Researcher: How does a nanobody grip a surface where greasy aromatic rings lie among charged side chains and exposed backbone? The site is on a DUF1579 domain-containing protein from Pseudomonadota, possibly a single domain of it.

The target is: MATASHAFLRCLAPTCLLILTGATMTATATASEPTAVPAATAAPAPGALPSDAEGFAFLEGRWRVFHHQMKDAFAAKEEWVDYEGRARFFTLLDGLVSVEELRTADGRPFGGAMRTFDRTQRTWSDAWVSAGNGVLQLPQHGRFVNGVGTWESEEHHDGKRMLARGVWKRVSIDVVTWEQMFSMDEGKSWKTNWSMRFERID

The starting nanobody is: QVQLVESGGGLVQPGRSLRLSCAASGYTYFINLMAWYRQAPGKQRELVASIFIFGITNYADSVKGRFTISRDNGKNTVYLQMNSLKPEDTAVYYCNVDSSSYWGQGTQVTVSS

Backbone model:
């Protein structure tokens, strides 16, 4: 039994921050009205299921995946590898859950993602599971805004805190991209280390 | 069947560098976690470095800043770049995948003058 693997898996999780907000409710004499957002469509009702714009319905189906990934995400001199895969997405519970299954091009399981929507916060949790051990990682959190989905988490690299970000972009009905990037300076700069291009099969 | 083949070891003087490679084959799934361990004579096997599919890495305190782990997912291969080698780095180095109980033969690294 390898103890380092268990420690590594736990280190991928964001640190739980106990925020005791002693927020003192100071009553103010003026309530400022929020600036009206010019929108072509109305916002969803509180507690509604995710709309198409908020959800993963556009990914449902099977996809050919083109990976472009750094060999060492932290190297000053970048060396990239390219490889292919396959993905399948499907929706459960009327859009509250999206499941991704990722495979190698020759059909071996790669891993999967369980994505669940918080109907109140209007945000997603997105958790990875490795095909080799079936252990669900701690989630990233995020949402879609104007066709762009951004998920973030706090991670650790070599004992140092870093931020991880995944970005989904819908290019067309048949083309979607995803990129992963890291920040070692608390979000001031970001370095892309992995991208995927999804091309729809059906 | 699964196979792990380590290579790149040798005899070097202190302060020099070596690069280890490990090719994994025969697996029916894509390997998410790859790692290097080492075992010196009379000691327990210890983690040296690990790399997850998402690029997150972890290092033993004794090698931080000197060793770099990397992987080529197109070749299912993990590497260990070992710089500024010290006599206490002398060991047999093994790769491991997904914390399995399977181990290859390893590759000997000897650092002496």
């Amino acid at each position: 039994m390898a103890t380092a693997s268990h420690a590594f898996l736990r280190c991928l999780a964001p640190t739980c921050l106990l925020i005791l907000t002693g927020a003192t409710m100071t009553a103010t004499a003026t309530a400022s009205e929020p600036t009206a957002v010019p929108a072509a469509t109305a916002a969803p009702a509180p507690g509604a299921l995710p709309s198409d714009a908020e959800g993963f319905a556009f990914l449902e189906g099977r996809w050919r995946v083109f990976h472009h990934q750094m060999k060492d995400a932290f190297a000053a001199k970048e060396e990239w590898v390219d490889y292919e895969g396959r993905a399948r997405f499907f929706t459960l519970l009327d859009g509250l859950v999206s499941v991704e299954e990722l495979r190698t091009a020759d059909g071996r399981p790669f891993g999967g993602a369980m994505r669940t929507f918080d109907r109140t916060q209007r945000t997603w949790s997105d958790a990875w599971v490795s095909a080799g051990n079936g252990v669900l990682q701690l989630p990233q959190h995020g949402r879609f805004v104007n066709g762009v989905g951004t998920w973030e988490s706090e991670e650790h690299h070599d004992g140092k805190r870093m931020l991880a970000r995944g970005v989904w972009k819908r290019v067309s009905i048949d083309v979607v991209t995803w990129e992963q990037m890291f920040s070692m300076d608390e979000g001031k700069s970001w370095k892309t280390n992995w991208s995927m291009r999804f091309e729809r099969i059906d | 069947q699964v196979q792990l083949v380590e290579s790149g070891g040798g005899l070097v003087q202190p302060g020099r560098s070596l690069r280890l490679s490990c090719a994994a084959s025969g697996y029916t799934y894509f390997i998410n976690l790859m790692a290097w361990y080492r075992q010196a004579p009379g000691k327990q096997r210890e983690l040296v470095a690990s790399i997850f599919i998402f690029g997150i890495t972890n290092y033993a305190d004794s090698v931080k800043g000197r060793f770099t782990i990397s992987r080529d997912n197109g070749k299912n291969t993990v590497y260990l770049q070992m710089n500024s080698l010290k006599p206490e780095d002398t060991a047999v180095y093994y790769c491991n995948v997904d914390s399995s109980s399977y181990w290859g033969q390893g590759t000997q690294v000897t650092v002496s003058s």

Modeller: It has to cover the rings while supplying partners for any polar groups it buries. At the start, binder Phe30, Ile53 and Phe54 meet a patch that includes target Phe110, Trp128 and Trp194, while framework residues 70 to 73 lie around target Lys71. Numbering is sequential along each chain, with no antibody scheme. All structures and binding effects here are computed, not measured.

Researcher: Binder Phe52, in CDR2, rests against target Phe8. What does F52L do?

Modeller: It is predicted to diminish binding sharply. The nanobody docks differently, with Leu52 against target Lys71. The ring contact may help hold the starting arrangement, which remains the running best.

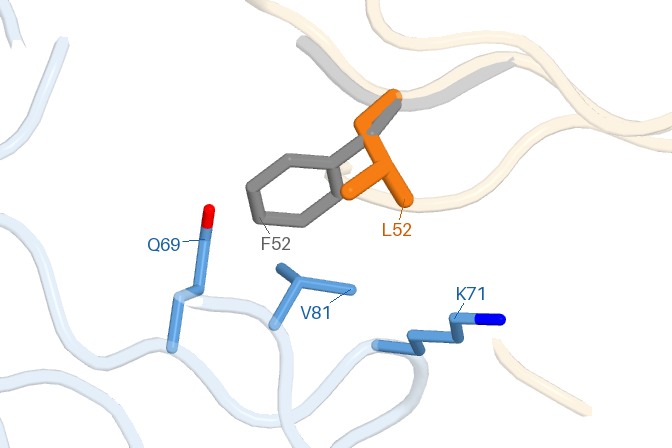
F52L near target Gln69, Lys71 and Val81, with the old binder overlaid on the new pose, the old side chain gray, the new one orange and target residues blue. Here and below, any dashes link polar atoms that lie close in one sampled model; only those that persist from model to model count as bonds in the text.

Researcher: What about F52W with L33W? Binder Phe52 has that Phe8 contact, while Leu33 in CDR1 makes no lasting contact with the target.

Modeller: The variant underperforms badly in silico, and no reliable docking emerges. Two bulky indoles may crowd the loops, but their effects cannot be separated.

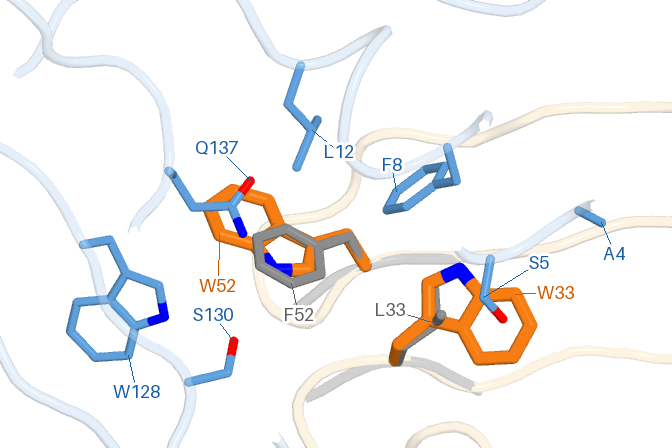
F52W and L33W overlaid on the earlier pose, near target Phe8, Trp128 and Ser130.

Researcher: Binder Thr57 in CDR2 hydrogen bonds to target His157. How does T57F fare?

Modeller: Predicted affinity is far lower, and the binder's placement becomes uncertain. Phenylalanine is much larger than threonine and lacks its beta branch, so I suspect a poor fit beside His157.

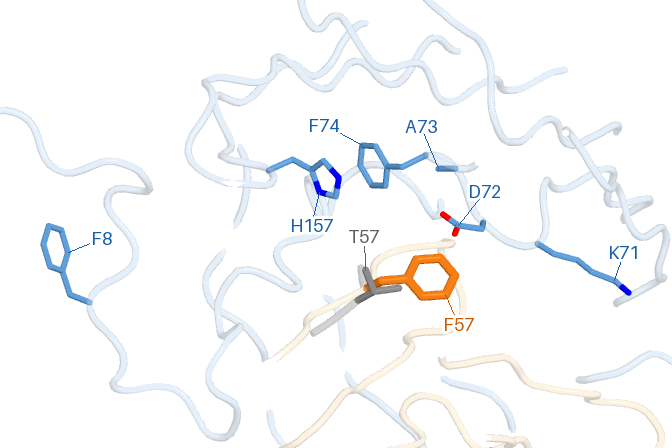
T57F with target residues including Phe74 and His157.

Researcher: Binder Tyr59, also in CDR2, only grazes target Asp158. What happens with Y59R?

Modeller: It is predicted to boost binding and becomes the running best. Arg59 lies against Asp158, forming a salt bridge and a backbone hydrogen bond with it. Binder Thr57 gains a backbone hydrogen bond to target His157, and binder Lys64 bonds to the Asp158 backbone, though the salt bridge from binder Asp72 to target Lys71 is lost. A long, positive side chain probably suits this acidic loop better than a neutral ring does.

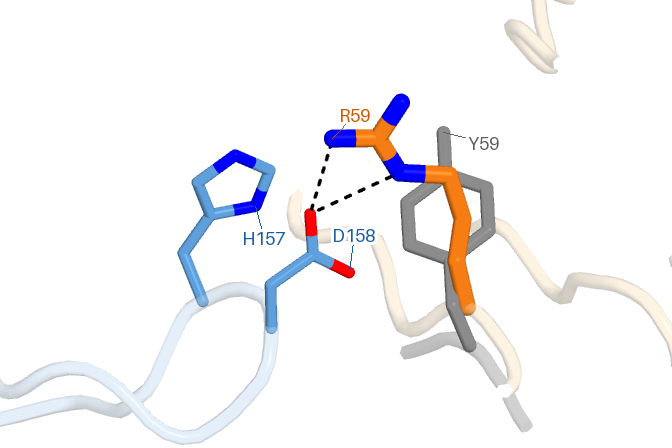
Y59R beside target His157 and Asp158.

Researcher: On that background, consider Y29R with I53V. Binder Tyr29 in CDR1 covers target Ala131 and Gly132. Binder Ile53 in CDR2 touches target Phe110 and makes a backbone hydrogen bond to target Gln69.

Modeller: The pair comes out far behind in the prediction, without a dependable binding mode. Arginine replaces a flat ring with a flexible charge, and valine offers Phe110 one carbon less. Either could be responsible.

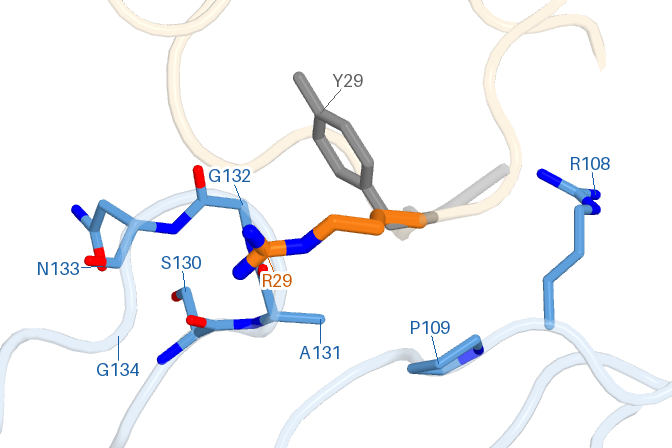
Y29R overlaid on the earlier pose, near target Ser130, Ala131 and Gly132.

Researcher: And T28H with Y29F? Binder Thr28 in CDR1 brushes target Arg108 and Pro109, and Tyr29 sits on Ala131 and Gly132.

Modeller: Together they are predicted to be strongly deleterious, leaving the complex poorly defined. Phenylalanine keeps the ring, so the missing hydroxyl or the larger residue at 28 might matter. The contacts do not settle it.

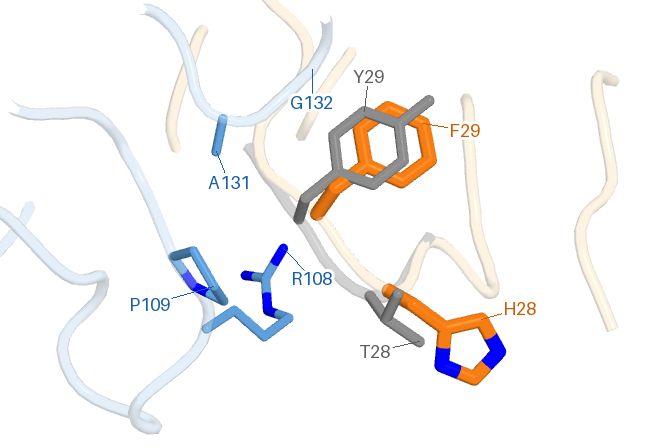
T28H and Y29F overlaid on the earlier pose, near target Arg108, Pro109, Ala131 and Gly132.

Researcher: What of F52N with F54G in CDR2? In the running best, binder Phe52 has no persistent target contact. Phe54 lies against target Trp128 and Trp194, with a backbone hydrogen bond to target Gln180.

Modeller: Predicted affinity falls a long way, and no convincing arrangement is found. Glycine would leave the tryptophans uncovered and loosen the loop. That is plausible, but Asn52 may contribute too.

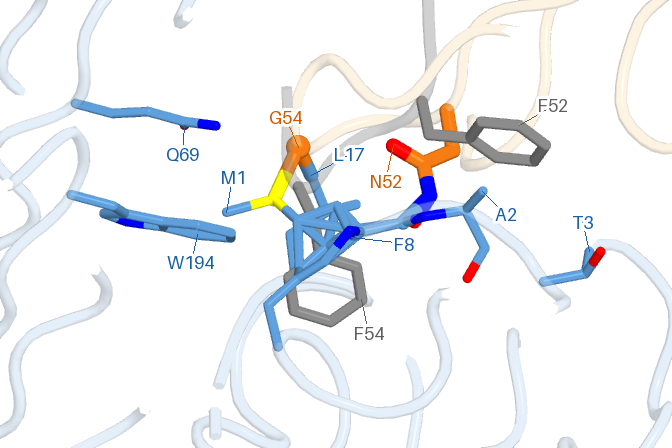
F52N and F54G with target residues including Phe8, Gln69 and Trp194.

Researcher: Take F30L with T57D. Binder Phe30 in CDR1 contacts target Thr104 and Phe110 and pairs backbone to backbone with Pro109. Binder Thr57 hydrogen bonds to target His157 and the Asp158 backbone.

Modeller: This variant falls far behind in silico, with no trustworthy docking. Leucine gives up an aromatic contact, while aspartate brings negative charge close to Asp158. Both could hurt, and neither is isolated.

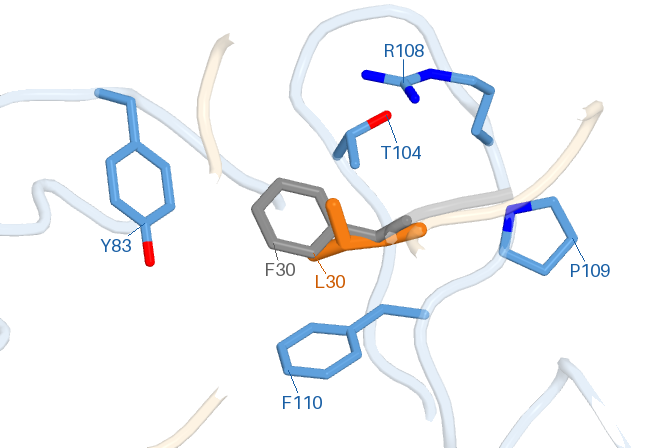
F30L with target Tyr83, Thr104, Pro109 and Phe110.

Researcher: Binder Gly55 in CDR2 lightly touches target Ala73, Phe74 and Phe182. What does G55D give?

Modeller: It is predicted to diminish binding greatly, and the nanobody has no clear position. A carboxylate may be costly in such nonpolar surroundings, or the loop may need a backbone shape that glycine adopts most easily.

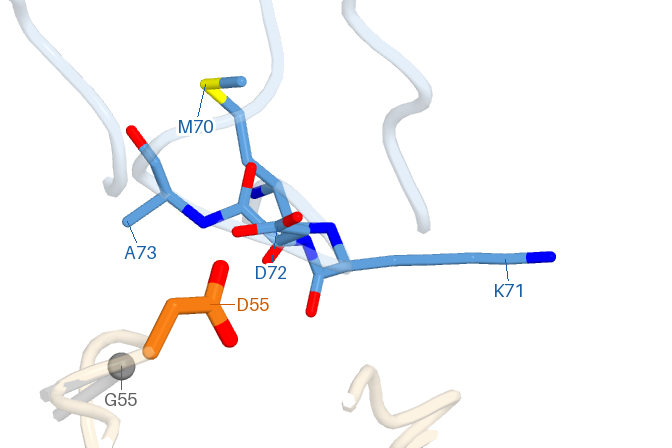
G55D overlaid on the earlier pose, near target Lys71, Asp72 and Ala73.

Researcher: How about Y27F with Y29D in CDR1? Binder Tyr27 just reaches target Arg108, and Tyr29 covers Ala131 and Gly132.

Modeller: They underperform by a wide margin in silico, and the docking is unreliable. Aspartate seems a poor cover for that small nonpolar patch. Still, each Tyr29 replacement comes with another mutation, so the case for tyrosine is only suggestive.

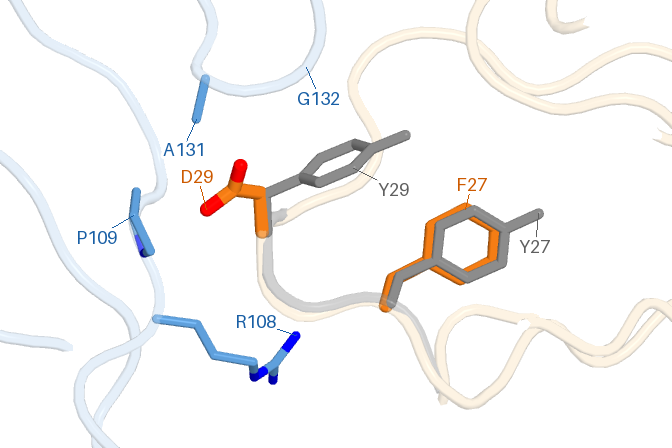
Y27F and Y29D overlaid on the earlier pose, near target Arg108, Pro109, Ala131 and Gly132.

Researcher: What follows from N58D with R59Y in CDR2? Binder Asn58 skims target Asp158 and Gly159, while Arg59 holds Asp158 through its salt bridge and backbone hydrogen bond.

Modeller: Predicted affinity is much lower, with no well-defined complex. Restoring tyrosine undoes the earlier beneficial mutation, and Asp58 adds a negative charge beside the target's own. Lost attraction and added repulsion probably combine.

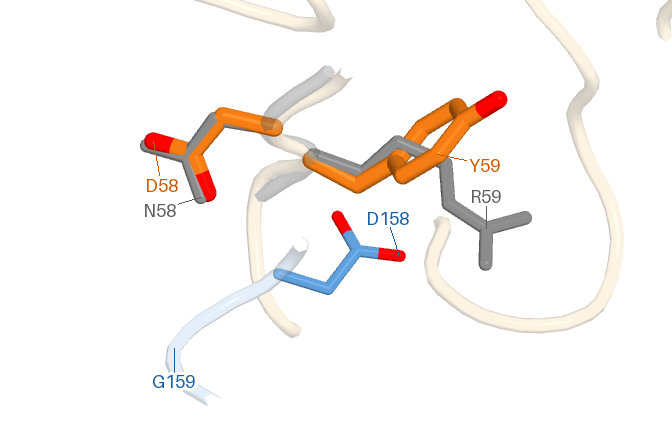
N58D and R59Y overlaid on the earlier pose, beside target Asp158 and Gly159.

Researcher: And F54K alone? The binder's ring there meets target Trp128 and Trp194, and its backbone bonds to Gln180.

Modeller: It is predicted to be about neutral, so the running best keeps Phe54. Lys54 retains the Gln180 bond and the Trp194 contact, loses Trp128, and forms a salt bridge with target Glu155. Its hydrocarbon stem apparently stands in for part of the ring, while the charge pair makes up the difference.

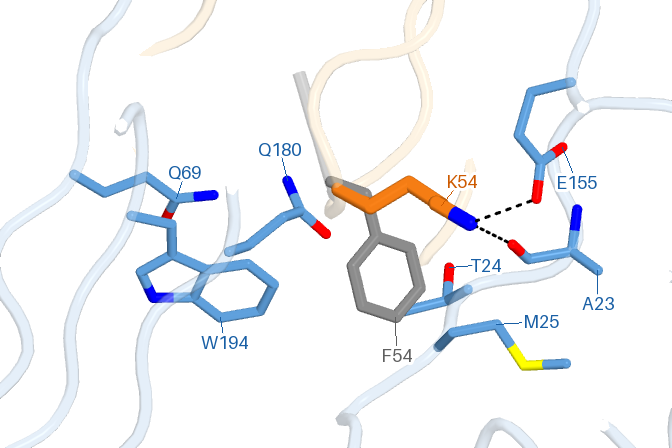
F54K with target residues including Glu155, Gln180 and Trp194.

Researcher: Binder Thr28 makes only glancing contact with target Arg108 and Pro109. What does T28W do?

Modeller: The mutation is predicted to be strongly deleterious. Trp28 does settle against Pro109, but the binder shifts. Making room for the indole probably disturbs more than the new contact repays.

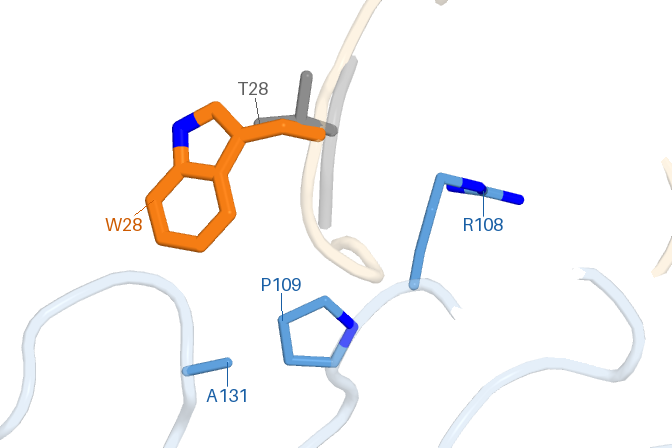
T28W near target Arg108, Pro109 and Ala131.

Researcher: Next door, binder Tyr27 grazes target Arg108. How does Y27D compare?

Modeller: It comes out behind in the prediction, though less severely than T28W. Asp27 finds no lasting partner, not even Arg108, and the binder moves. Tyr27 may help shape CDR1, since its slight target contact hardly explains the loss.

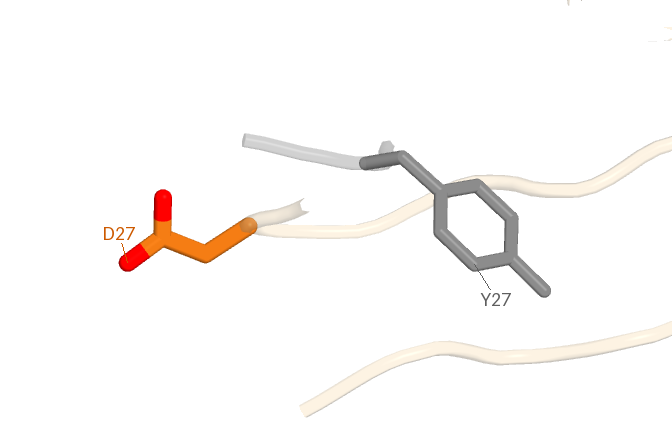
Close-up of Y27D, with no target residue near enough to be drawn.

Researcher: What about F52S with T57I? Binder Phe52 lacks a stable target contact, while Thr57 hydrogen bonds to target His157 through side chain and backbone, and to the Asp158 backbone.

Modeller: The pair outperforms the running best in silico and replaces it. Ser52 likewise has no stable partner. Ile57 keeps the backbone bonds and rests against His157, and binder Asp98 in CDR3 now touches target Gly132. Isoleucine, beta-branched like threonine, may preserve the backbone geometry while adding nonpolar contact. Serine may help indirectly, so neither mutation gets sole credit.

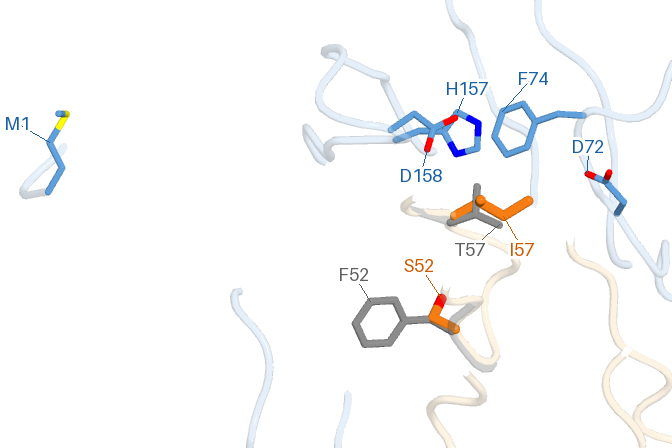
F52S and T57I with target residues including Phe74, His157 and Asp158.

Researcher: Which design is best overall?

Modeller: The one carrying F52S, T57I and Y59R. Its predicted affinity is far higher than the starting design's, and its interface is modelled with confidence.

Its sequence is: QVQLVESGGGLVQPGRSLRLSCAASGYTYFINLMAWYRQAPGKQRELVASISIFGIINRADSVKGRFTISRDNGKNTVYLQMNSLKPEDTAVYYCNVDSSSYWGQGTQVTVSS

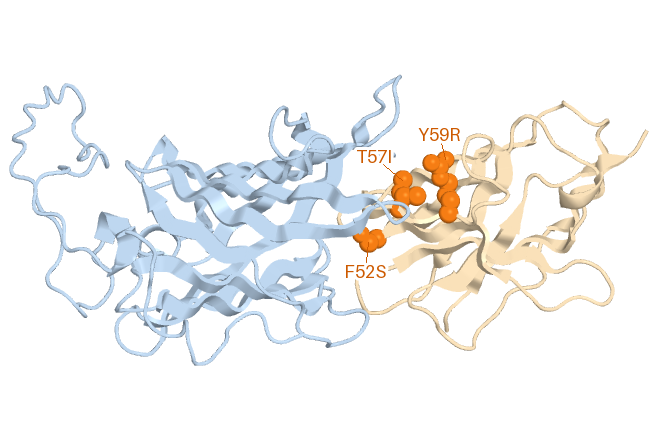
The whole final complex, with the target pale blue, the binder pale orange and side chains that differ from the start as orange spheres.

Researcher: So what does this target want from a binder?

Modeller: The predictions favor a positive side chain at binder position 59, facing target Asp158 with support from binder Lys64. At 57 they favor a beta-branched residue whose backbone pairs with the target's His157 and Asp158. Position 54 accepts either a ring against the target's tryptophans or a lysine that also reaches Glu155. Position 52 can be small, at least alongside Ile57 and Arg59.

The modelled interface also rests on binder Tyr29 over target Ala131 and Gly132, Phe30 and Ile53 against target Phe110, and Asn32 bonded to target Ser130. Framework residues 70 to 73 hold the region around target Lys71, including a restored salt bridge from binder Asp72. None of these is mutated alone, so their individual worth is uncertain.

The predictions favor keeping binder Tyr27 and Gly55 over aspartate, and avoiding large rings at 28 and 57. Less directly, they argue against stripping the side chain from 54 or placing acids near target Asp158.